# Editing a nanobody against holo-[acyl-carrier-protein] synthase

The target is holo-[acyl-carrier-protein] synthase from Anaerolineae, or possibly one domain of it.

Target sequence: MVLGVGIDIVEIKEIADSIQNEAFLRRVFTHAELKAVERYRNKAEHLAGKFAAKEAFMKAIGAGIQQEVWFTQIEVLSDESGKPHIHASGEAEKRMKETNAAQIHVSISHAGDVAVAVVILDR

Starting nanobody (VHH): QVQLVESGGGLVQAGGSLRLSCAASGSISRVLMAGWYRQAPGKQRELVAAILSNGNIDYADSVKGRFTLSRDNAKNTVYLQMNSLKPEDTAVYYCNVLSSRNYWGQGTQVTVSS

Backbone model:
């Protein structure tokens, strides 16, 4: 049973410029997420995908509760096959459980100048 | 072309209040983070307060409980309400907006006399 859906689209160049700001970088991405992209030539593309996924997750849990959720509580990492997964912790996890969701599905795509992510909260 | 216009700085006695404004002129795309930095003479520029795209607000420890960051999305404006001002709050305050580019204001002087 689908309990929430969120989608977000972000311009990769906005992320490329924004990750030069240390305050933004530290407040949005976990250490593990930053480590995971070190192997890529196109780091900004991968970080844009993670950012879109975090925004999509916040939309899926509902309007008006996003302000208490920190971006770093929504960790987006890929398994060995390259499939993205979200691990929610702290307030993000609490808000997800308030929707009665037990599973988080995420898909991330890049095309041209943009990254897009969809998040589905499922029972 | 975007310009950030800061206002509201000035001279105030210790314990007083000031309200800083930062208005964007021109078309700004999605804002990822916006806020205020300050720089006192001979010191490094430091983050004072920032608001992220999800509305989450973070403050420097030295200003928590005294300063309040807010935004008016309809006016593309960020505000910094500064209460209980101390001489150590004396600095040039800079507006910063992360969007399609990293925009900075020219700075507004805040001077708190003892």
């Amino acid at each position: 049973m689908v309990l929430g859906v969120g989608i977000d689209i972000v311009e990769i160049k906005e992320i490329a410029d924004s990750i030069q700001n240390e305050a933004f970088l530290r407040r949005v991405f976990t250490h593990a997420e930053l480590k995971a992209v070190e192997r890529y030539r196109n780091k900004a593309e991968h970080l844009a995908g993670k950012f879109a996924a975090k925004e999509a997750f916040m939309k899926a849990i509902g309007a008006g509760i996003q302000q208490e959720v920190w971006f770093t509580q929504i960790e987006v990492l890929s398994d060995e096959s390259g499939k993205p997964h979200i691990h929610a912790s702290g307030e993000a996890e609490k808000r997800m459980k308030e929707t009665n969701a037990a599973q988080i599905h995420v898909s991330i795509s890049h095309a041209g100048d943009v990254a897009v992510a969809v998040v589905i909260l499922d029972r | 072309q975007v310009q950030l216009v800061e206002s509201g700085g000035g001279l105030v006695q210790a314990g007083g209040s000031l309200r800083l404004s930062c208005a964007a002129s021109g078309s700004i795309s999605r804002v990822l983070m916006a806020g205020w930095y300050r720089q006192a003479p001979g010191k490094q520029r430091e983050l004072v307060a920032a608001i992220l795209s999800n509305g989450n607000i973070d403050y420097a420890d030295s200003v928590k409980g005294r300063f309040t960051l807010s935004r008016d999305n309809a006016k593309n404006t960020v505000y910094l309400q500064m209460n209980s001002l101390k001489p150590e709050d004396t600095a040039v305050y800079y507006c910063n907006v992360l969007s399609s580019r990293n925009y900075w204001g020219q700075g507004t002087q805040v001077t708190v006399s003892s």

Residues are numbered sequentially along each chain, without an antibody numbering scheme. The site is mostly helical. It offers nonpolar side chains, including Phe24, Phe51, Met58, Trp70 and Phe71, among charged ones such as Asp8, Glu14, Arg27 and Glu55. All three of the nanobody's binding loops, CDR1 to CDR3, reach it.

All structures and outcomes here are computed rather than measured, with each effect derived by comparing predicted interfaces.

## 1. Asn54Ile and Gly55Ser

When Asn54Ile and Gly55Ser are applied to CDR2, contact with the target should weaken greatly. In the starting design, Asn54 rests against target Met58 and Phe71 and hydrogen-bonds to the backbone of Val69, while Gly55 only grazes target Gln67.

The variant has no reliably predicted placement. Isoleucine cannot form the side-chain hydrogen bond, and serine may restrict a turn that glycine allows, so either edit could be responsible. The starting design remains the running best.

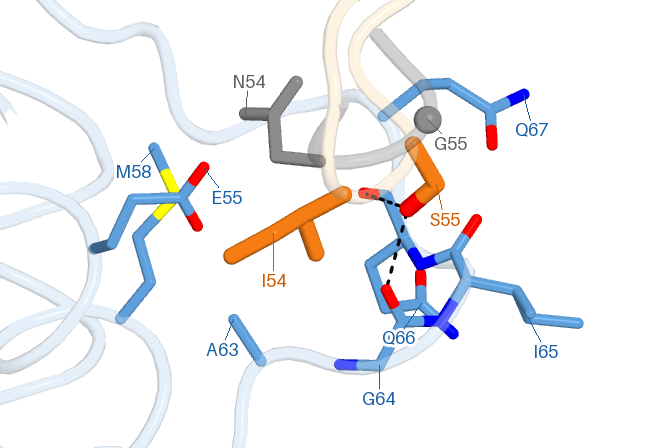
Asn54Ile and Gly55Ser near target Met58, Gln66 and Gln67, with old side chains gray, new ones orange and target residues blue. Each close-up shows one of several predicted models, with close polar atoms joined by dashes; a bond that most other predictions lack is treated as absent in the text.

## 2. Asn56Lys

In terms of predicted binding, Asn56Lys makes the nanobody superior to the running best. Asn56, in CDR2, hydrogen-bonds to the backbone of target Gln67 and lies against Trp70. Lysine gives up that bond and packs against both residues.

Its long hydrocarbon stem plausibly suits the broad tryptophan ring while leaving the charged tip in water. Lys56 is carried forward.

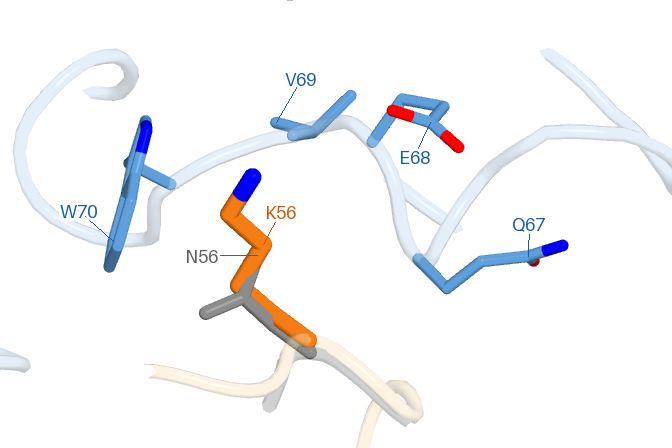
Asn56Lys beside target Gln67, Glu68, Val69 and Trp70.

## 3. Arg30His

Carrying Arg30His, the modelled complex appears far less stable than the running best. Arg30, in CDR1, forms a salt bridge with target Asp8 and a hydrogen bond to the backbone of Ile9.

With histidine, the binder cannot be positioned with confidence. Histidine is shorter and mostly uncharged at neutral pH, so it probably cannot replace either interaction. Arg30 stays.

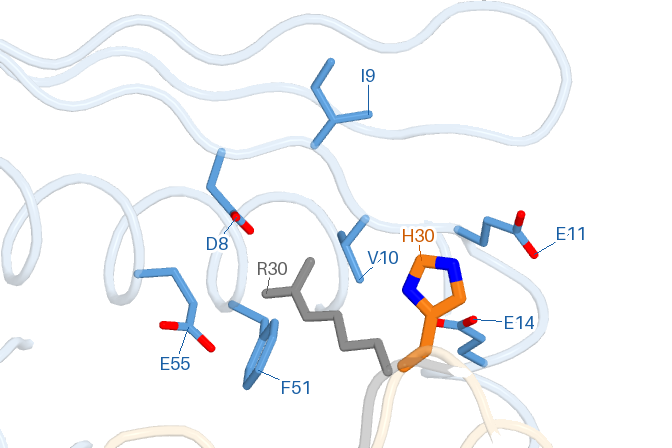
Arg30His laid onto the earlier design's pose, near target Asp8, Ile9 and Glu55.

## 4. Lys56His and Ser99Lys

With Lys56His in CDR2 and Ser99Lys in CDR3, binding is expected to weaken sharply. Lys56 lies along target Gln67 and Trp70, whereas Ser99 merely brushes target Glu14 and Ser18.

No dependable arrangement emerges for the variant, so its contacts cannot explain the loss. Histidine may lack the reach of lysine at position 56, or lysine may be too bulky at 99. Neither edit is kept.

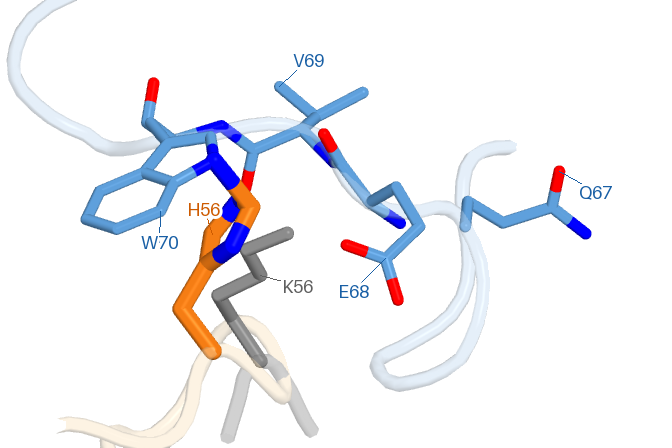
Lys56His beside target Gln67, Glu68 and Trp70.

## 5. Leu32Phe

Leu32Phe is predicted to make the nanobody a better binder than the running best. Leu32, in CDR1, sits against target Glu14, Phe24 and Phe51. Phenylalanine keeps these neighbours and also reaches target Val10 and Ile15.

The larger ring probably fills this mostly nonpolar patch more completely, with aromatic partners already in place. Phe32 joins Lys56 in the running best.

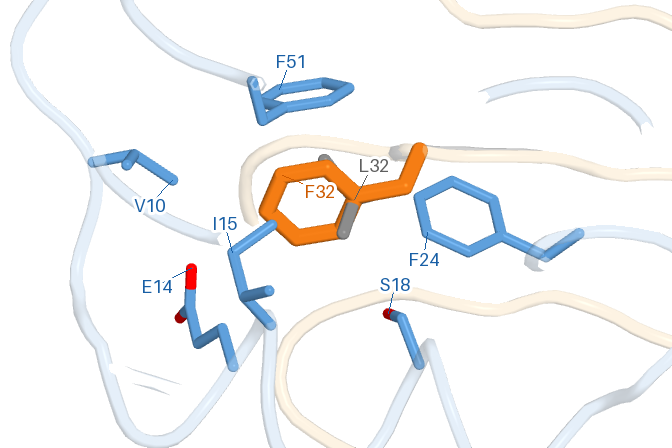
Leu32Phe among target Val10, Glu14, Ile15, Phe24 and Phe51.

## 6. Asn54Gly

With Asn54Gly, the computed complex looks much less stable than the running best. Asn54 now nestles against target Met58, Gln66 and Phe71 and hydrogen-bonds to the backbones of Gln66 and Val69. Glycine, having no side chain, leaves only faint contacts there.

Elsewhere, binder Tyr37 loses a hydrogen bond to target Asn21, and binder Lys56 and Asp58 lose packing against target Gln67 and Arg27, respectively. Binder Leu52 gains contact with that arginine. These shifts suggest that Asn54 helps seat the whole loop, and it is retained.

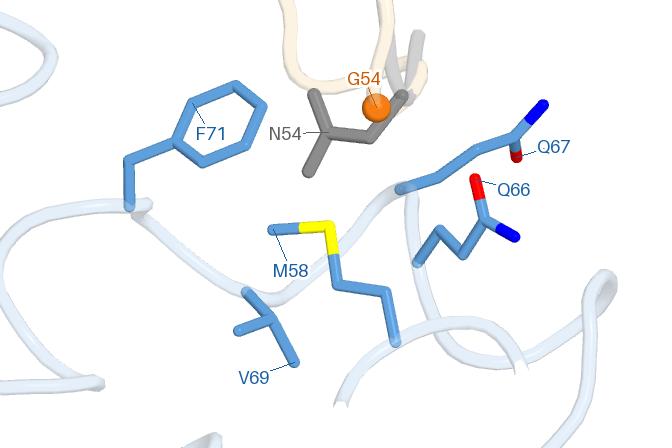
Asn54Gly near target Met58, Gln66, Val69 and Phe71.

## 7. Leu52Tyr and Lys56Leu

When Leu52Tyr and Lys56Leu are applied to CDR2, contact with the target should weaken substantially. Leu52 meets target Phe71, but tyrosine lies against Arg27 and Trp70 instead. Leucine at 56 keeps the lysine's contacts with target Glu68 and Trp70 but misses Gln67.

Binder Asn54 also loses its hydrogen bond and packing with target Gln66, and binder Asp58 parts from target Trp70. The loop seems to settle differently, though neither edit can be singled out. Both are discarded.

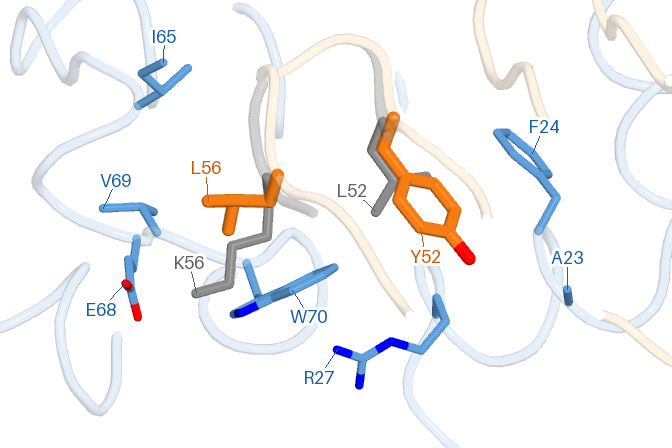
Leu52Tyr and Lys56Leu near target Arg27, Glu68 and Trp70.

## 8. Ser100Asn

In terms of predicted binding, Ser100Asn leaves the nanobody on par with the running best. At this CDR3 position, serine and asparagine alike only skim target Glu14 and Asp17. Exchanging small polar groups at the rim probably changes little, and the running best keeps serine.

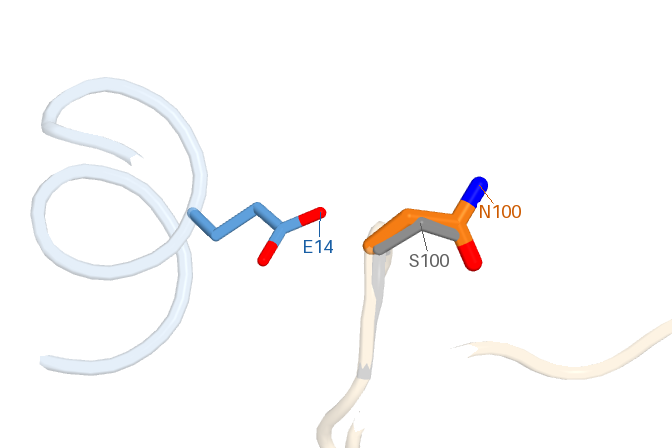
Ser100Asn near target Glu14.

## 9. Ser53Ile and Ser99Gly

Carrying Ser53Ile and Ser99Gly, the modelled complex appears far less stable than the running best. Ser53, in CDR2, hydrogen-bonds to target Glu55, and isoleucine trades that bond for packing against Phe51 and Phe71. At CDR3 position 99, light contact with target Glu14 and Ser18 shrinks to Ser18 alone.

Target Glu55 also loses a salt bridge to binder Arg30, which appears in only some models. Binder Tyr37 and Lys56 lose target Asn21 and Gln67, respectively, while binder Leu52 gains target Arg27. Depriving a carboxylate of polar partners may cost more than the new packing returns, although the glycine could contribute. Both edits are dropped.

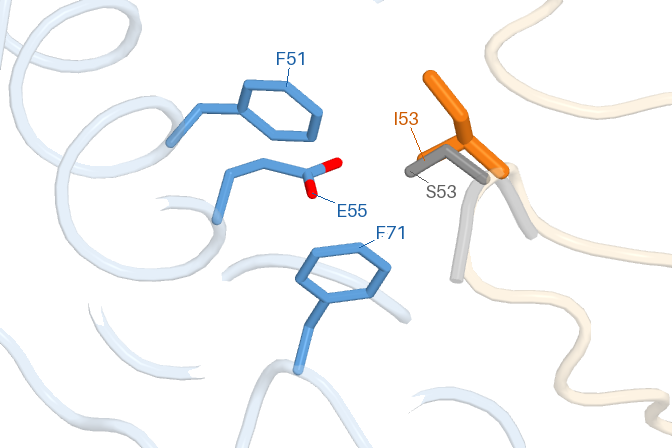
Ser53Ile beside target Phe51, Glu55 and Phe71.

## 10. Asn54Asp

When Asn54Asp is applied, binding is predicted to weaken greatly. The asparagine fits against target Met58, Gln66 and Phe71 and bonds to the backbones of Gln66 and Val69. The aspartate variant finds no convincing position on the target.

The two side chains have nearly the same shape, but aspartate is charged and cannot donate hydrogen bonds. It is probably a poor match for backbone carbonyls and nonpolar neighbours. Asn54 stays.

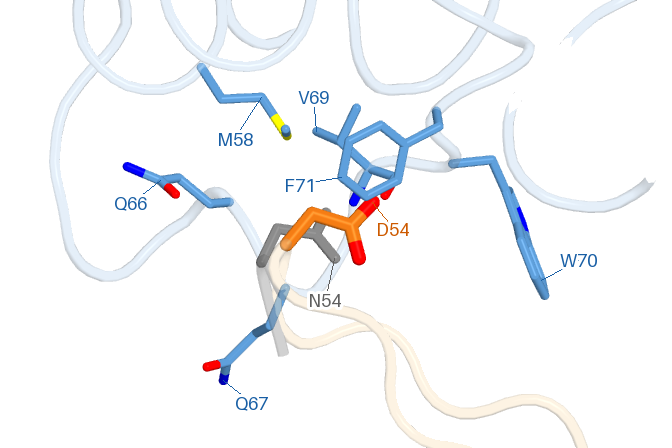
Asn54Asp laid onto the earlier design's pose, near target Met58, Gln66, Val69 and Phe71.

## 11. Ser100Gly and Arg101Gly

Together, Ser100Gly and Arg101Gly are expected to make the binder superior to the running best. In CDR3, position 100 grazes target Glu14 and Asp17 both before and after. Arg101 has no consistent partner, and its replacement just brushes target Asp17.

These contacts do not explain the gain. A hydrogen bond does appear between binder Ser29 and target Glu14, so a smaller, more flexible CDR3 may let CDR1 settle better. Neither edit is tested alone, and both are carried forward.

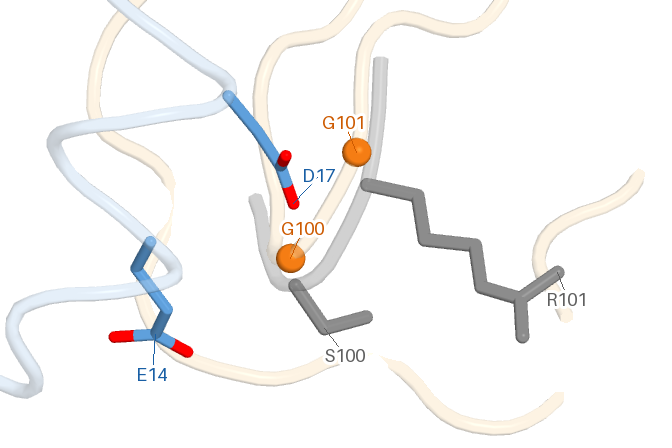
Ser100Gly and Arg101Gly near target Glu14 and Asp17.

## 12. Leu98Arg

With Leu98Arg, the predicted complex appears much less stable than the running best. Leu98, in CDR3, covers target Ser18, Asn21 and Phe24. Arginine keeps contact with Asn21 and forms a salt bridge and a backbone hydrogen bond with target Asp17, but leaves Ser18 and Phe24.

Binder Asn96 also loses its hydrogen bond to target Asn21. A salt bridge must compete with water, and this one apparently fails to repay the lost interactions. Leu98 is retained.

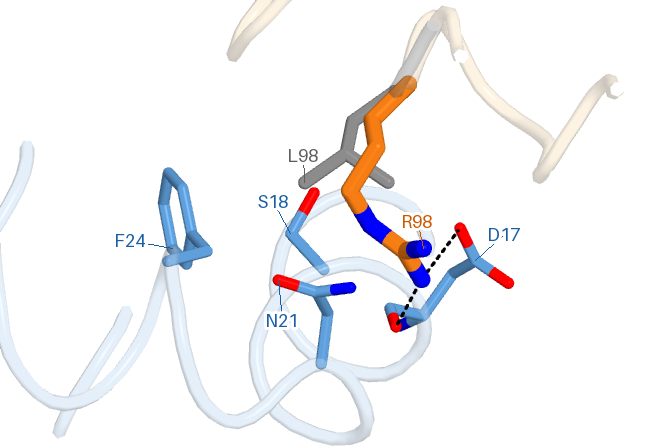
Leu98Arg among target Asp17, Ser18, Asn21 and Phe24.

## 13. Asn54Asp

When Asn54Asp is applied to the design bearing Gly100 and Gly101, contact with the target should weaken severely. This time the variant can be placed. Aspartate lies against target Met58, Trp70 and Phe71 and bonds to the backbone of Phe71, in place of the asparagine's bonds to Gln66 and Val69.

Binder Lys56 loses target Gln67 and Glu68, and binder Asp58 loses target Trp70, while binder Leu52 gains target Arg27. Needing a donor as its partner, aspartate may draw the loop out of position. The edit is rejected.

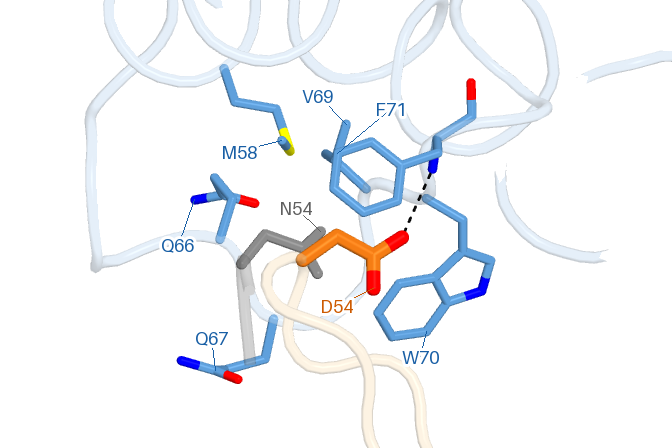
Asn54Asp among target Met58, Gln66, Val69, Trp70 and Phe71.

## 14. Ser53Ala and Asp58Leu

In terms of computed binding, Ser53Ala and Asp58Leu make the nanobody far inferior to the running best. Alanine lacks the hydroxyl that bonds to target Glu55, and only grazes that residue, Phe51 and Phe71. Leucine preserves the packing of Asp58 against target Arg27 and Trp70, but not its salt bridge to Arg27.

Binder Lys56 also slips away from target Gln67 and Glu68. Each CDR2 edit removes a polar pairing, so either or both may account for the loss. Neither is kept.

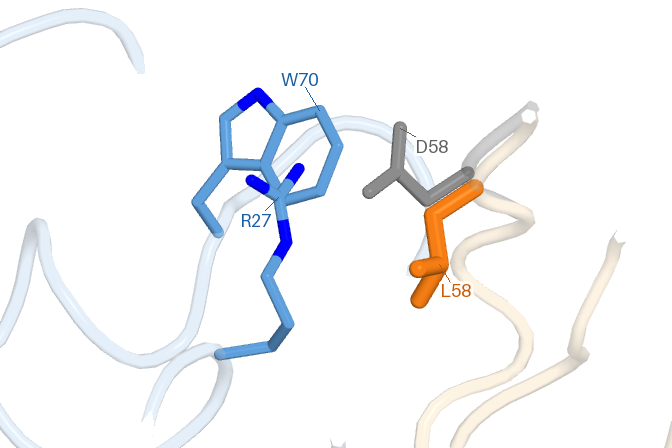
Asp58Leu beside target Arg27 and Trp70.

## 15. Phe32Tyr

Carrying Phe32Tyr, the modelled complex appears about as stable as the running best. Tyrosine keeps the ring's contacts with target Val10, Glu14, Ile15, Phe24 and Phe51, and adds a hydrogen bond to Glu14. That bond may only offset the cost of taking the hydroxyl out of water. Phe32 stays.

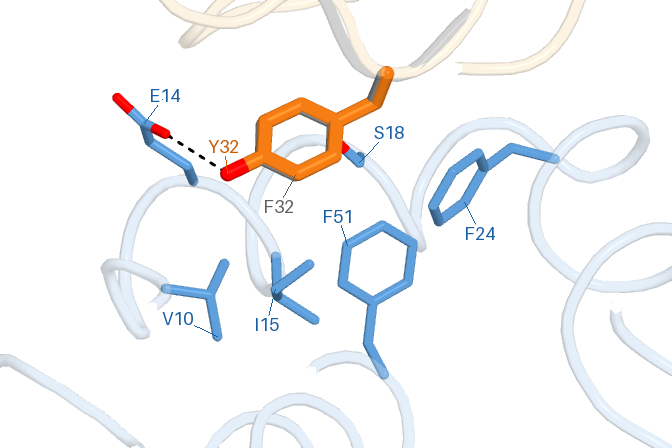
Phe32Tyr among target Val10, Glu14, Ile15, Phe24 and Phe51.

## 16. Phe32Gly

When Phe32Gly is applied, binding is expected to weaken drastically. The edit removes the ring that spans target Val10, Glu14, Ile15, Phe24 and Phe51, and no trustworthy placement remains. Glycine probably leaves the patch unfilled and may loosen CDR1 as well. The running best is unchanged.

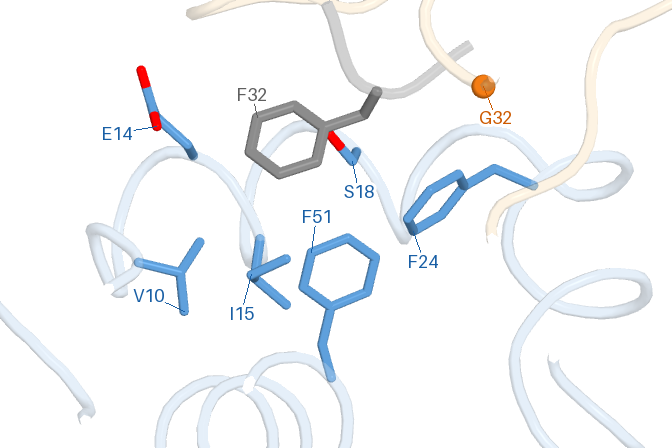
Phe32Gly laid onto the earlier design's pose, near target Val10, Ile15, Phe24 and Phe51.

## The resulting design

The best design overall is variant 11, which carries Leu32Phe, Asn56Lys, Ser100Gly and Arg101Gly. It is predicted to bind far better than the starting nanobody, and its interface is modelled with confidence.

Final sequence: QVQLVESGGGLVQAGGSLRLSCAASGSISRVFMAGWYRQAPGKQRELVAAILSNGKIDYADSVKGRFTLSRDNAKNTVYLQMNSLKPEDTAVYYCNVLSGGNYWGQGTQVTVSS

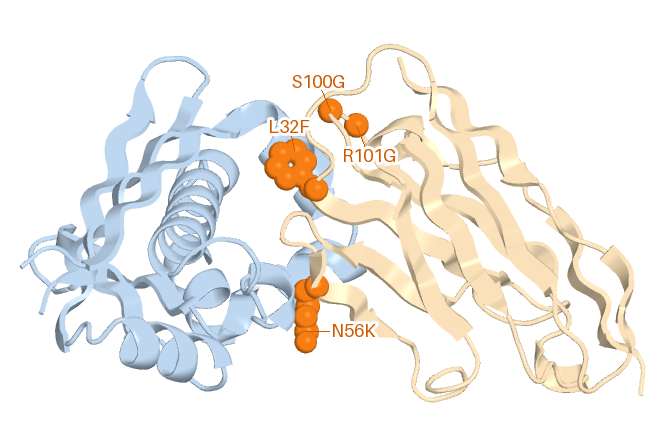
The whole final complex, with the target pale blue, the binder pale orange and side chains that differ from the start as orange spheres.

## What this target wants from a binder

In CDR1, the predictions favor phenylalanine or tyrosine at position 32, filling the patch around target Phe24 and Phe51. They also favor the long, positive Arg30, which reaches target Asp8 despite lying near the like-charged Lys59.

In CDR2, they favor asparagine at 54, whose neutral amide bonds to the target backbone, and lysine at 56, alongside target Trp70. The hydroxyl of binder Ser53, the negative charge of Asp58 and the nonpolar Leu52 seem worth keeping for target Glu55, Arg27 and Phe71, respectively, though that evidence comes from paired edits.

In CDR3, they favor leucine at 98 against target Phe24, and glycines together at 100 and 101.

The predictions argue against histidine at 30, glycine at 32 or 54, aspartate at 54 and arginine at 98. More broadly, they favor extending nonpolar packing while sparing the polar anchors, and disfavor new contacts that come at the expense of those around them.